Researcher: The target is RnfABCDGE type electron transport complex subunit B, from Xanthomonadales.

Target sequence: MSTTADLADRLDALLPQTQCTRCGYPTCRAYAQAIASGAADIDRCPPGGEDGVGALAALLGRAAKPLNPDYGFERPPLVAVIDEAICIGCTKCIRACPVDAIVGAAKRMHTIIAAECTGCELCLPPCPVDCISLQPTAAQPLPRTEVLARAAHARRRYEARKARLAEAGNRASRRTERDLRSAVPDDDASDADGAETASPEAAPSMDSPPVTNKAEASTAAVPITRSAVLEAIARGRARKMTQEPD

Starting minibinder: DNIDDIFRWLKELADEYDDEEFDFLIDQFQSLYEYLKDRSSDAWDDDEKEYLQKYIKEMKEHLIEMAKEYGDDDAAAQVNEIYKAMIELIER

Modelled complex:
């Protein structure tokens, strides 16, 4: 009756959409596809918890089984918090966030919008100064209905981000083709070796910012800021140099 | 809407400049605009609004600075139109 693609869609709808890769797959959709094809078991998604395994089992008409501890444990919800006093503005966390929860720009402080953060932790390894920590936002794992409500929102953000990145890649490819066509008839560009190294897999990311000697390097140091996550509870005296208590 | 048209135009401009940093910042500004549109103004308390407005202003100033380095006053004006729309979404 249902196709394997239809089954994968239904399984994906039961996943928390954190895109955290804890299951060993690069996306929640990829894990759902693996379940639908029989390549993966239903017990590999810690963010979905024991209730999530039960929902997957019910959809497949199978007995529930415990969450597999090799892939992690069910935990209370977490939010990432950037210590803005330490952040150097390298953008690696922004590029790693699958749901665009991180606000900032190159060479400027970054902060996390708590309401958007899924707690996936993908932003932690790329941070070269280890300024990102995790904070629980509740004492217990979220009820399943809330997990699914958050998943629906996170999936919209993930899909929107994915579409913007694909569009950016398409523009970069068209630009490279124009440059190669121009360079062939223009002999005055004898200094230029051509940029045929701009391959599609080397997406035009911000991993090497082309910013010249702009004044932002001479702006005030990154002394004072607050995470948007903590605004409701941390209105303290942090508006100035948070790092020096004197 | 009109703001979506401005983002489209700015992205094509980033392609013309061949400037990956400008493109990245436009993309981040657009992502934040989409976030603001998706929420009602009562989603944020006063402290959160102040924090969002701070980051929106910093991103706007950076984009305008980059546009002015190219001598593009029209791009700078359009960035400011996006900024006004984002503040309006926060304060509505």

Modeller: All structures and binding outcomes here are predictions, with no experimental measurements behind them.

Researcher: What does F24L do to the starting binder?

Modeller: Predicted affinity decreases, so Phe24 stays. Its ring lies against the target's Thr91, Ile94 and Arg95, whereas leucine, in a shifted pose, reaches only Thr91. The smaller side chain probably covers this patch less well.

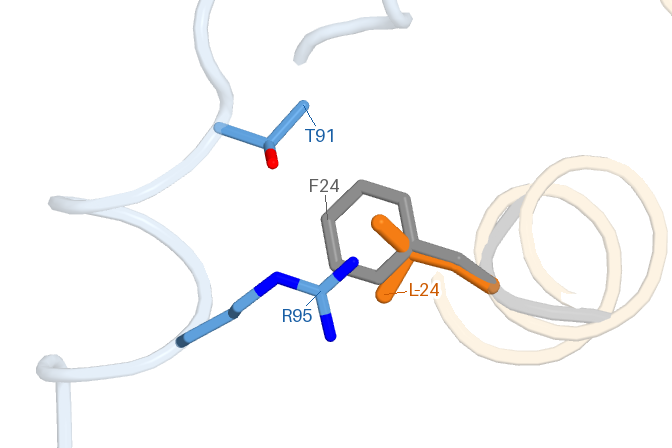
F24L is shown near target Thr91 and Arg95, with the old side chain gray, the new one orange and target residues blue. Each close-up shows one of several predicted models, with close polar atoms joined by dashes; the text counts only contacts that most of the models share.

Researcher: What about Q28N/Y55H?

Modeller: Predicted binding is greatly improved, making this the best design so far. Binder Asn28 keeps glutamine's contact with target Ile94, adds Val103, and hydrogen-bonds to the backbone of Ile102 and Gly104. Binder His55 retains tyrosine's hydrogen bond to target Glu84 but leaves Val103, which binder Met59 now touches. The shorter amide may fit this loop's backbone better, though neither mutation is tested alone.

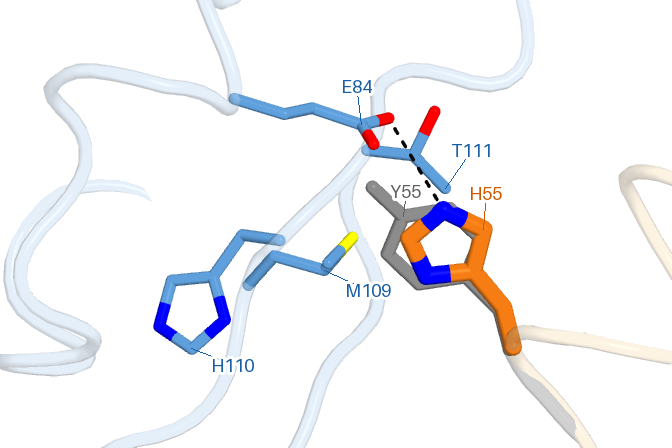
Y55H is shown with target Glu84, Met109, His110 and Thr111.

Researcher: And adding D15N to that design?

Modeller: It is computed to be favorable and is carried forward. Binder Asp15 rested against target Arg175; asparagine also contacts Arg171 and makes backbone-mediated hydrogen bonds with both. Unlike aspartate, its side chain can donate a hydrogen bond to a backbone carbonyl, which may explain why a neutral residue does well among arginines.

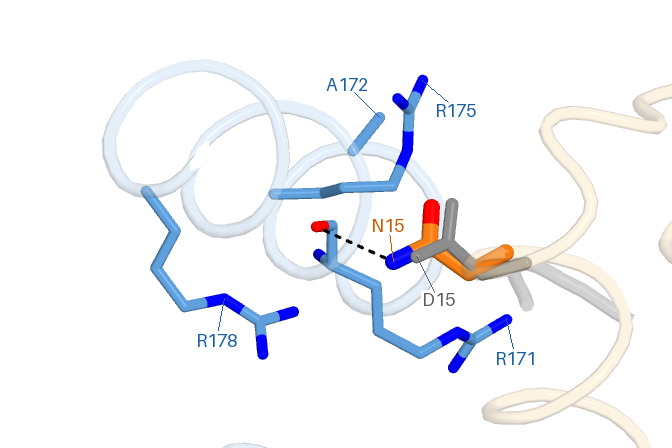
D15N appears beside target Arg171, Ala172, Arg175 and Arg178.

Researcher: How does W9M/E69Q fare?

Modeller: Predicted binding is essentially unchanged, and neither mutation is kept. Position 9, in the binder's first helix, trades target Ile224 for Val229, plausibly an even hydrophobic exchange. Binder Glu69 only grazed target Arg239, and glutamine finds no lasting partner.

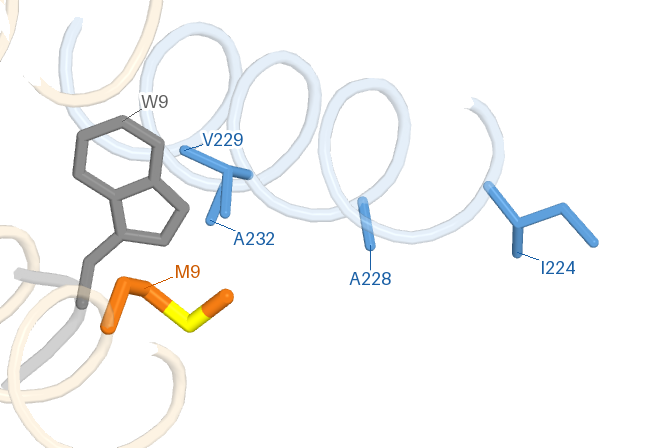
W9M is shown with target Ile224, Ala228, Val229 and Ala232.

Researcher: What happens with E58D/E65F?

Modeller: This pair is expected to reduce affinity and is set aside. In the binder's third helix, Asp58 forms a salt bridge with target Arg108 where Glu58 had a backbone hydrogen bond. Binder Glu65 had its own bridge to that arginine, while phenylalanine makes no stable contact. That loss may contribute, but the effects are not separated.

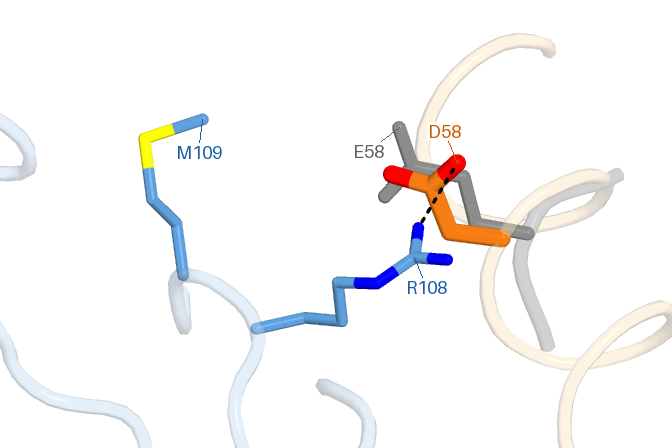
E58D is shown beside target Arg108 and Met109.

Researcher: And Q30M/E65A?

Modeller: Predicted affinity decreases sharply, so the best design so far stands. Binder Met30 leans on target Arg164 as glutamine did, while Ala65 cannot pair with target Arg108. The binder also shifts, and its Glu20 parts from target Arg95. Lost charge pairing is a possible cause, as is removing a polar amide beside an arginine.

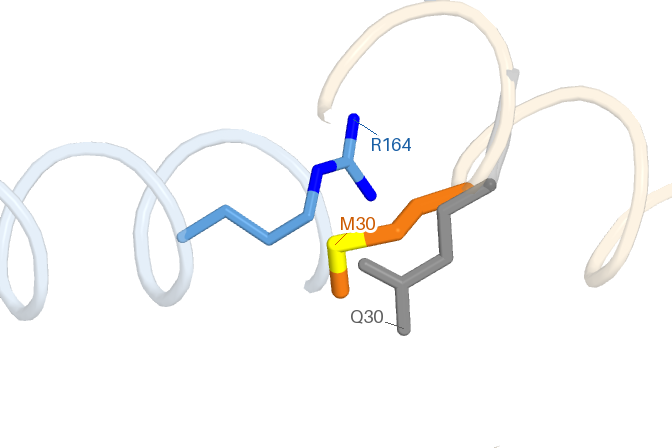
Q30M appears next to target Arg164.

Researcher: What does M59F do?

Modeller: It is computed to be unfavorable, and methionine remains. Binder Met59 touches target Val103 and Gly104; phenylalanine sits over Gly104 and Ala105 instead. A flexible chain may follow this loop better than a rigid ring, preserving the hydrophobic contact with valine.

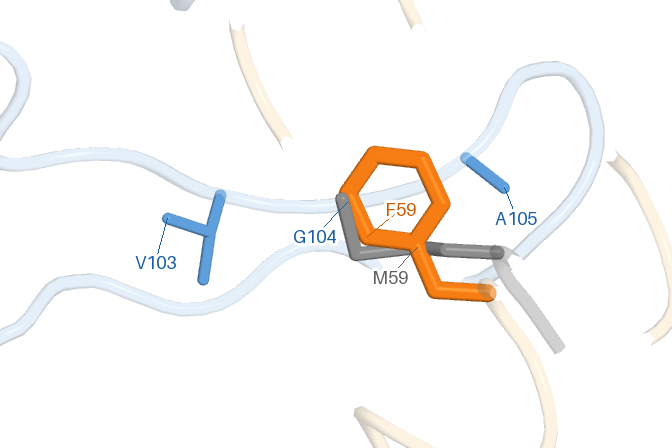
M59F is shown against target Val103, Gly104 and Ala105.

Researcher: How about Y51R/L52F?

Modeller: Predicted affinity increases, and this variant becomes the best design so far. Binder Arg51 gives up tyrosine's hydrogen bond to target Glu84, keeps that to Thr111 and adds another to the Ile112 backbone. Binder Phe52 reaches target Ile113, where leucine had no regular contact. Either gain could be responsible. The binder's Glu65 also loses target Arg108 as the pose moves, so that salt bridge appears nonessential.

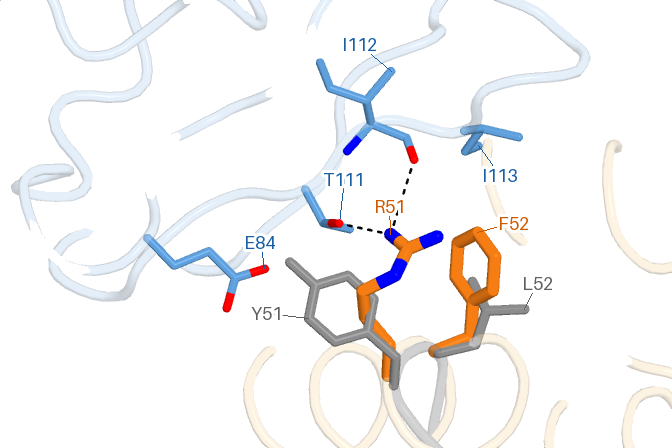
Y51R/L52F is shown with target Glu84, Thr111, Ile112 and Ile113.

Researcher: What comes of E16Y/Q30I?

Modeller: Predicted binding is strongly reduced, and both are dropped. Binder position 16 exchanges a salt bridge with target Arg178 for contact with Ile224, and binder Glu12 loses target Arg171 and Arg174. Binder Ile30 still meets target Arg164. Disrupted pairing along the first helix may be the cost, although Gln30 is again replaced too.

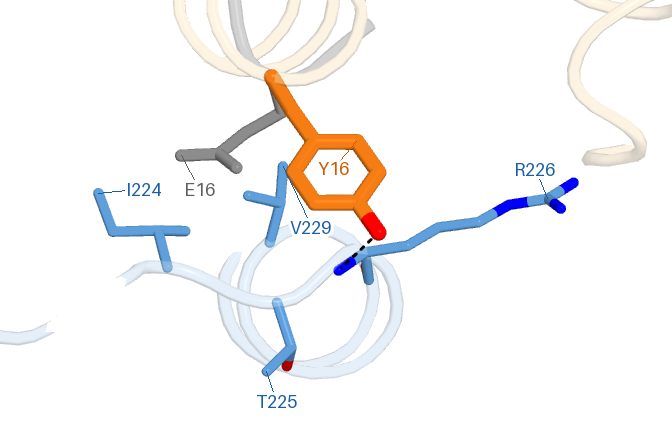
E16Y appears with target Ile224, Thr225, Arg226 and Val229.

Researcher: And E16D/E20R?

Modeller: Predicted affinity stays about level, so the variant is not adopted. The binder's Glu16 and Glu20 had salt bridges to target Arg178 and Arg95, respectively. Aspartate only brushes target arginines, and the new arginine has no consistent partner. The contacts do not explain why these losses cost so little.

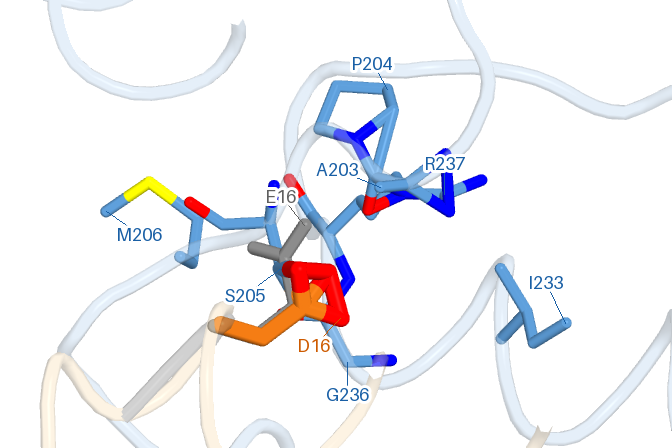
E16D is shown with target residues including Met206, Ile233, Gly236 and Arg237.

Researcher: What is the result of S31E/F52V?

Modeller: It is computed to be highly unfavorable and is discarded. Binder Ser31 sat against target Asp100, with a backbone hydrogen bond to Arg157. Glutamate gains a salt bridge to Arg157 but brings negative charge beside Asp100. Meanwhile, binder Val52 scarcely reaches target Ile113, which phenylalanine covered. Repulsion and lost hydrophobic contact could both contribute.

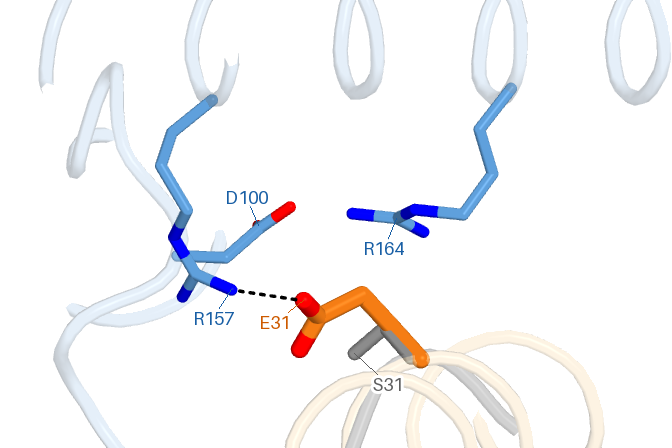
S31E is shown among target Asp100, Arg157 and Arg164.

Researcher: How does F24L/D27S compare?

Modeller: Predicted binding is reduced, so neither is retained. Binder Leu24 holds target Ile94 and Arg95 this time but misses Thr91, again covering less than phenylalanine. Binder Ser27 still touches target Arg164 but lacks aspartate's salt bridge. Since F24L was unfavorable alone, the cost of D27S is uncertain.

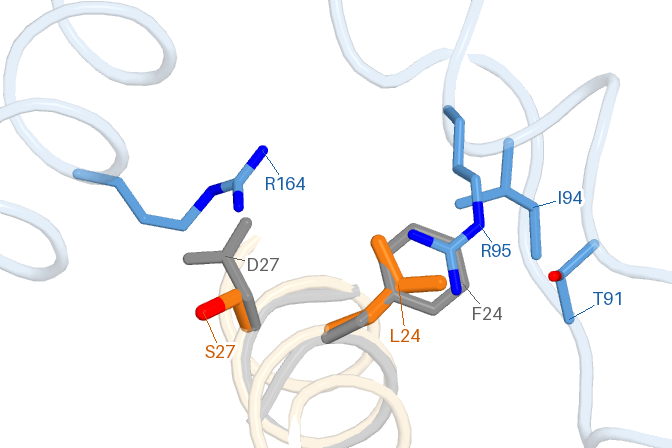
F24L/D27S appears with target Thr91, Ile94, Arg95 and Arg164.

Researcher: What about E20Y/E69M?

Modeller: Expected affinity is about the same, and the best design so far stands. Binder position 20 loses its salt bridge with target Arg95 and merely skims Ala172 and Arg175. Binder position 69, previously unengaged, grazes target Gln243. New contacts elsewhere, such as binder Asp74 pairing with target Arg235, may compensate.

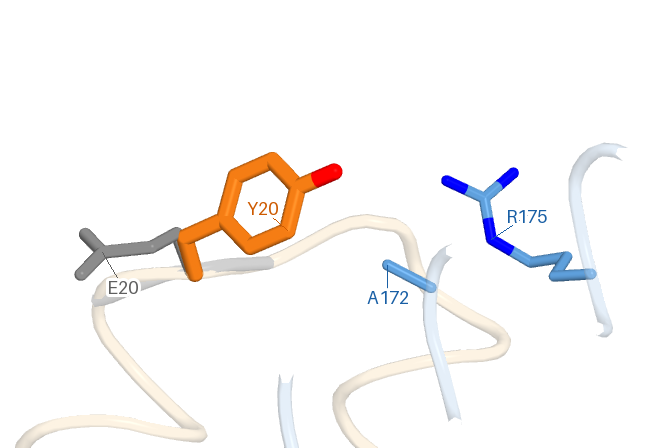
E20Y is shown near target Ala172 and Arg175.

Researcher: And E12Y/S31K?

Modeller: A large decrease in predicted affinity rules it out. Binder Tyr12 contacts target Val229 in place of glutamate's partners, Arg171 and Arg174. Binder Lys31 turns serine's contact with target Asp100 into a salt bridge and bonds to the Ile102 backbone, while binder Asn28 loses its own bond there. Lysine may be displacing a useful interaction, though either mutation could drive the result.

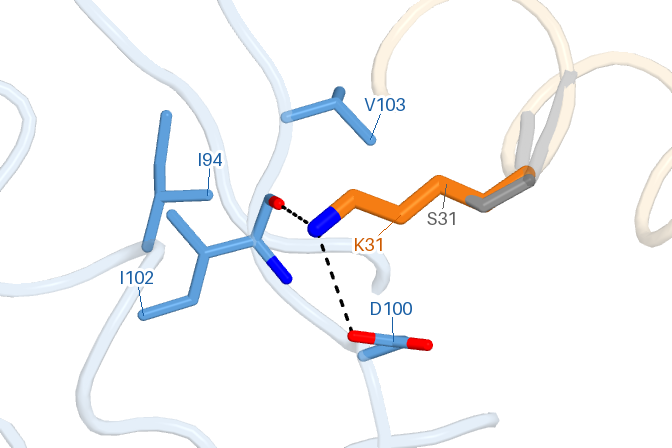
S31K is shown with target Ile94, Asp100, Ile102 and Val103.

Researcher: What does L32F/Y35S do?

Modeller: The pair is expected to enhance affinity and joins the best design so far. Binder Phe32 keeps leucine's contact with target Val103 and extends to Ile113, which binder Tyr35 used to touch. Binder Ser35 stays beside target Glu116 and now hydrogen-bonds to it. The mutations may be complementary, with the ring covering hydrophobic residues and the small hydroxyl serving the acid.

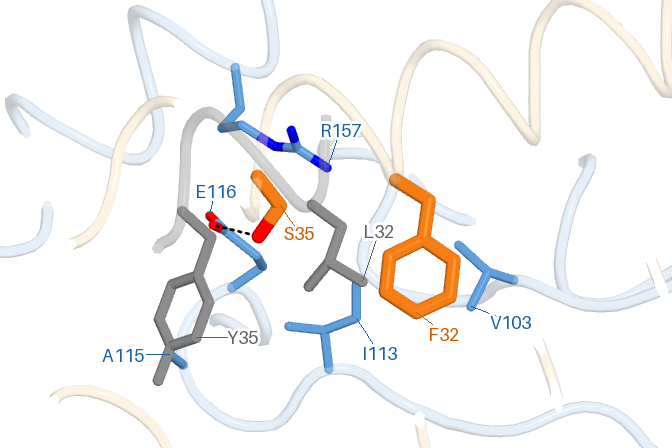
L32F/Y35S appears with target Val103, Ile113, Ala115, Glu116 and Arg157.

Researcher: How does D5L/N28R fare?

Modeller: Predicted affinity decreases, and the variant is left behind. Binder position 5 has no lasting target contact either way. Binder Arg28 pairs with target Asp100 but approaches the positive Arg164 and forfeits asparagine's backbone bonds to Ile102 and Gly104. The salt bridge seems a poor substitute for those bonds.

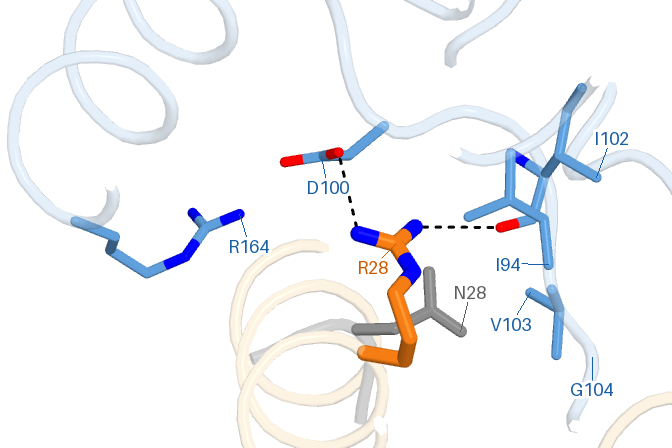
N28R is shown with target Ile94, Asp100, Ile102, Val103, Gly104 and Arg164.

Researcher: And L10E/E48R?

Modeller: It is computed to be unfavorable and is not kept. Binder position 10 engages the target neither before nor after, and Arg48 loses glutamate's faint touch on target Ala114, so direct contacts explain little. Elsewhere, binder Trp44 loses target Ile113 and Ala115. Replacing leucine with a charge might disturb the binder's own packing.

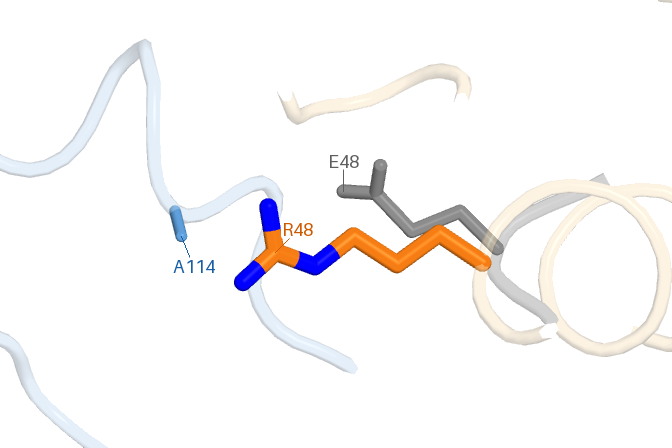
E48R is shown near target Ala114.

Researcher: Which design is best overall?

Modeller: The one carrying D15N/Q28N/L32F/Y35S/Y51R/L52F/Y55H. Its predicted binding is greatly improved over the start, and its interface is modelled with confidence.

Final sequence: DNIDDIFRWLKELANEYDDEEFDFLIDNFQSFYESLKDRSSDAWDDDEKERFQKHIKEMKEHLIEMAKEYGDDDAAAQVNEIYKAMIELIER

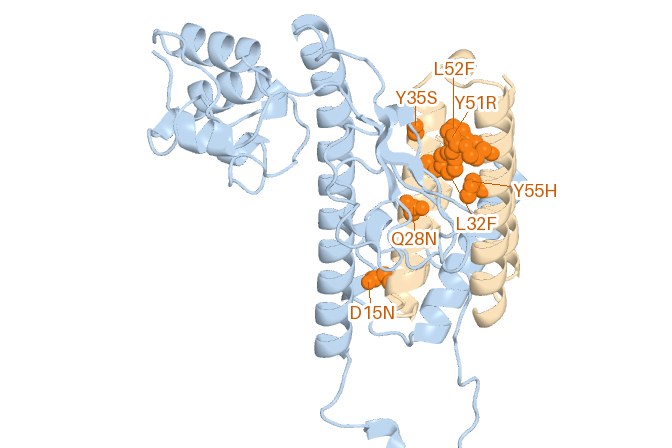
The whole final complex shows the target in pale blue and the binder in pale orange, with side chains that differ from the start as orange spheres.

Researcher: What does this target want from a binder?

Modeller: The predictions favor broad hydrophobic coverage: binder Phe24 on target Thr91, Ile94 and Arg95, binder Phe32 and Phe52 around target Ile113, and a flexible binder Met59 along target Val103 to Ala105.

They also favor hydrogen bonds to the target's backbone, from binder Asn15, Asn28 and Arg51, and polar partners for target Glu84 and Glu116, supplied by binder His55 and Ser35. Among the retained mutations, only D15N is isolated; the others share credit in pairs.

Facing the target's arginine-rich helix, the favored design keeps acids such as binder Glu12 and Asp27, a polar Gln30 and a small, neutral Ser31, although the evidence again comes from paired mutations. Some salt bridges, including those of binder Glu20 and Glu65, appear dispensable.

On the binder, the predictions argue against leucine at 24 and phenylalanine at 59. More tentatively, they disfavor hydrophobic replacements at 30, tyrosine at 12 or 16, and long charged side chains at 28 or 31, even when these form a new salt bridge.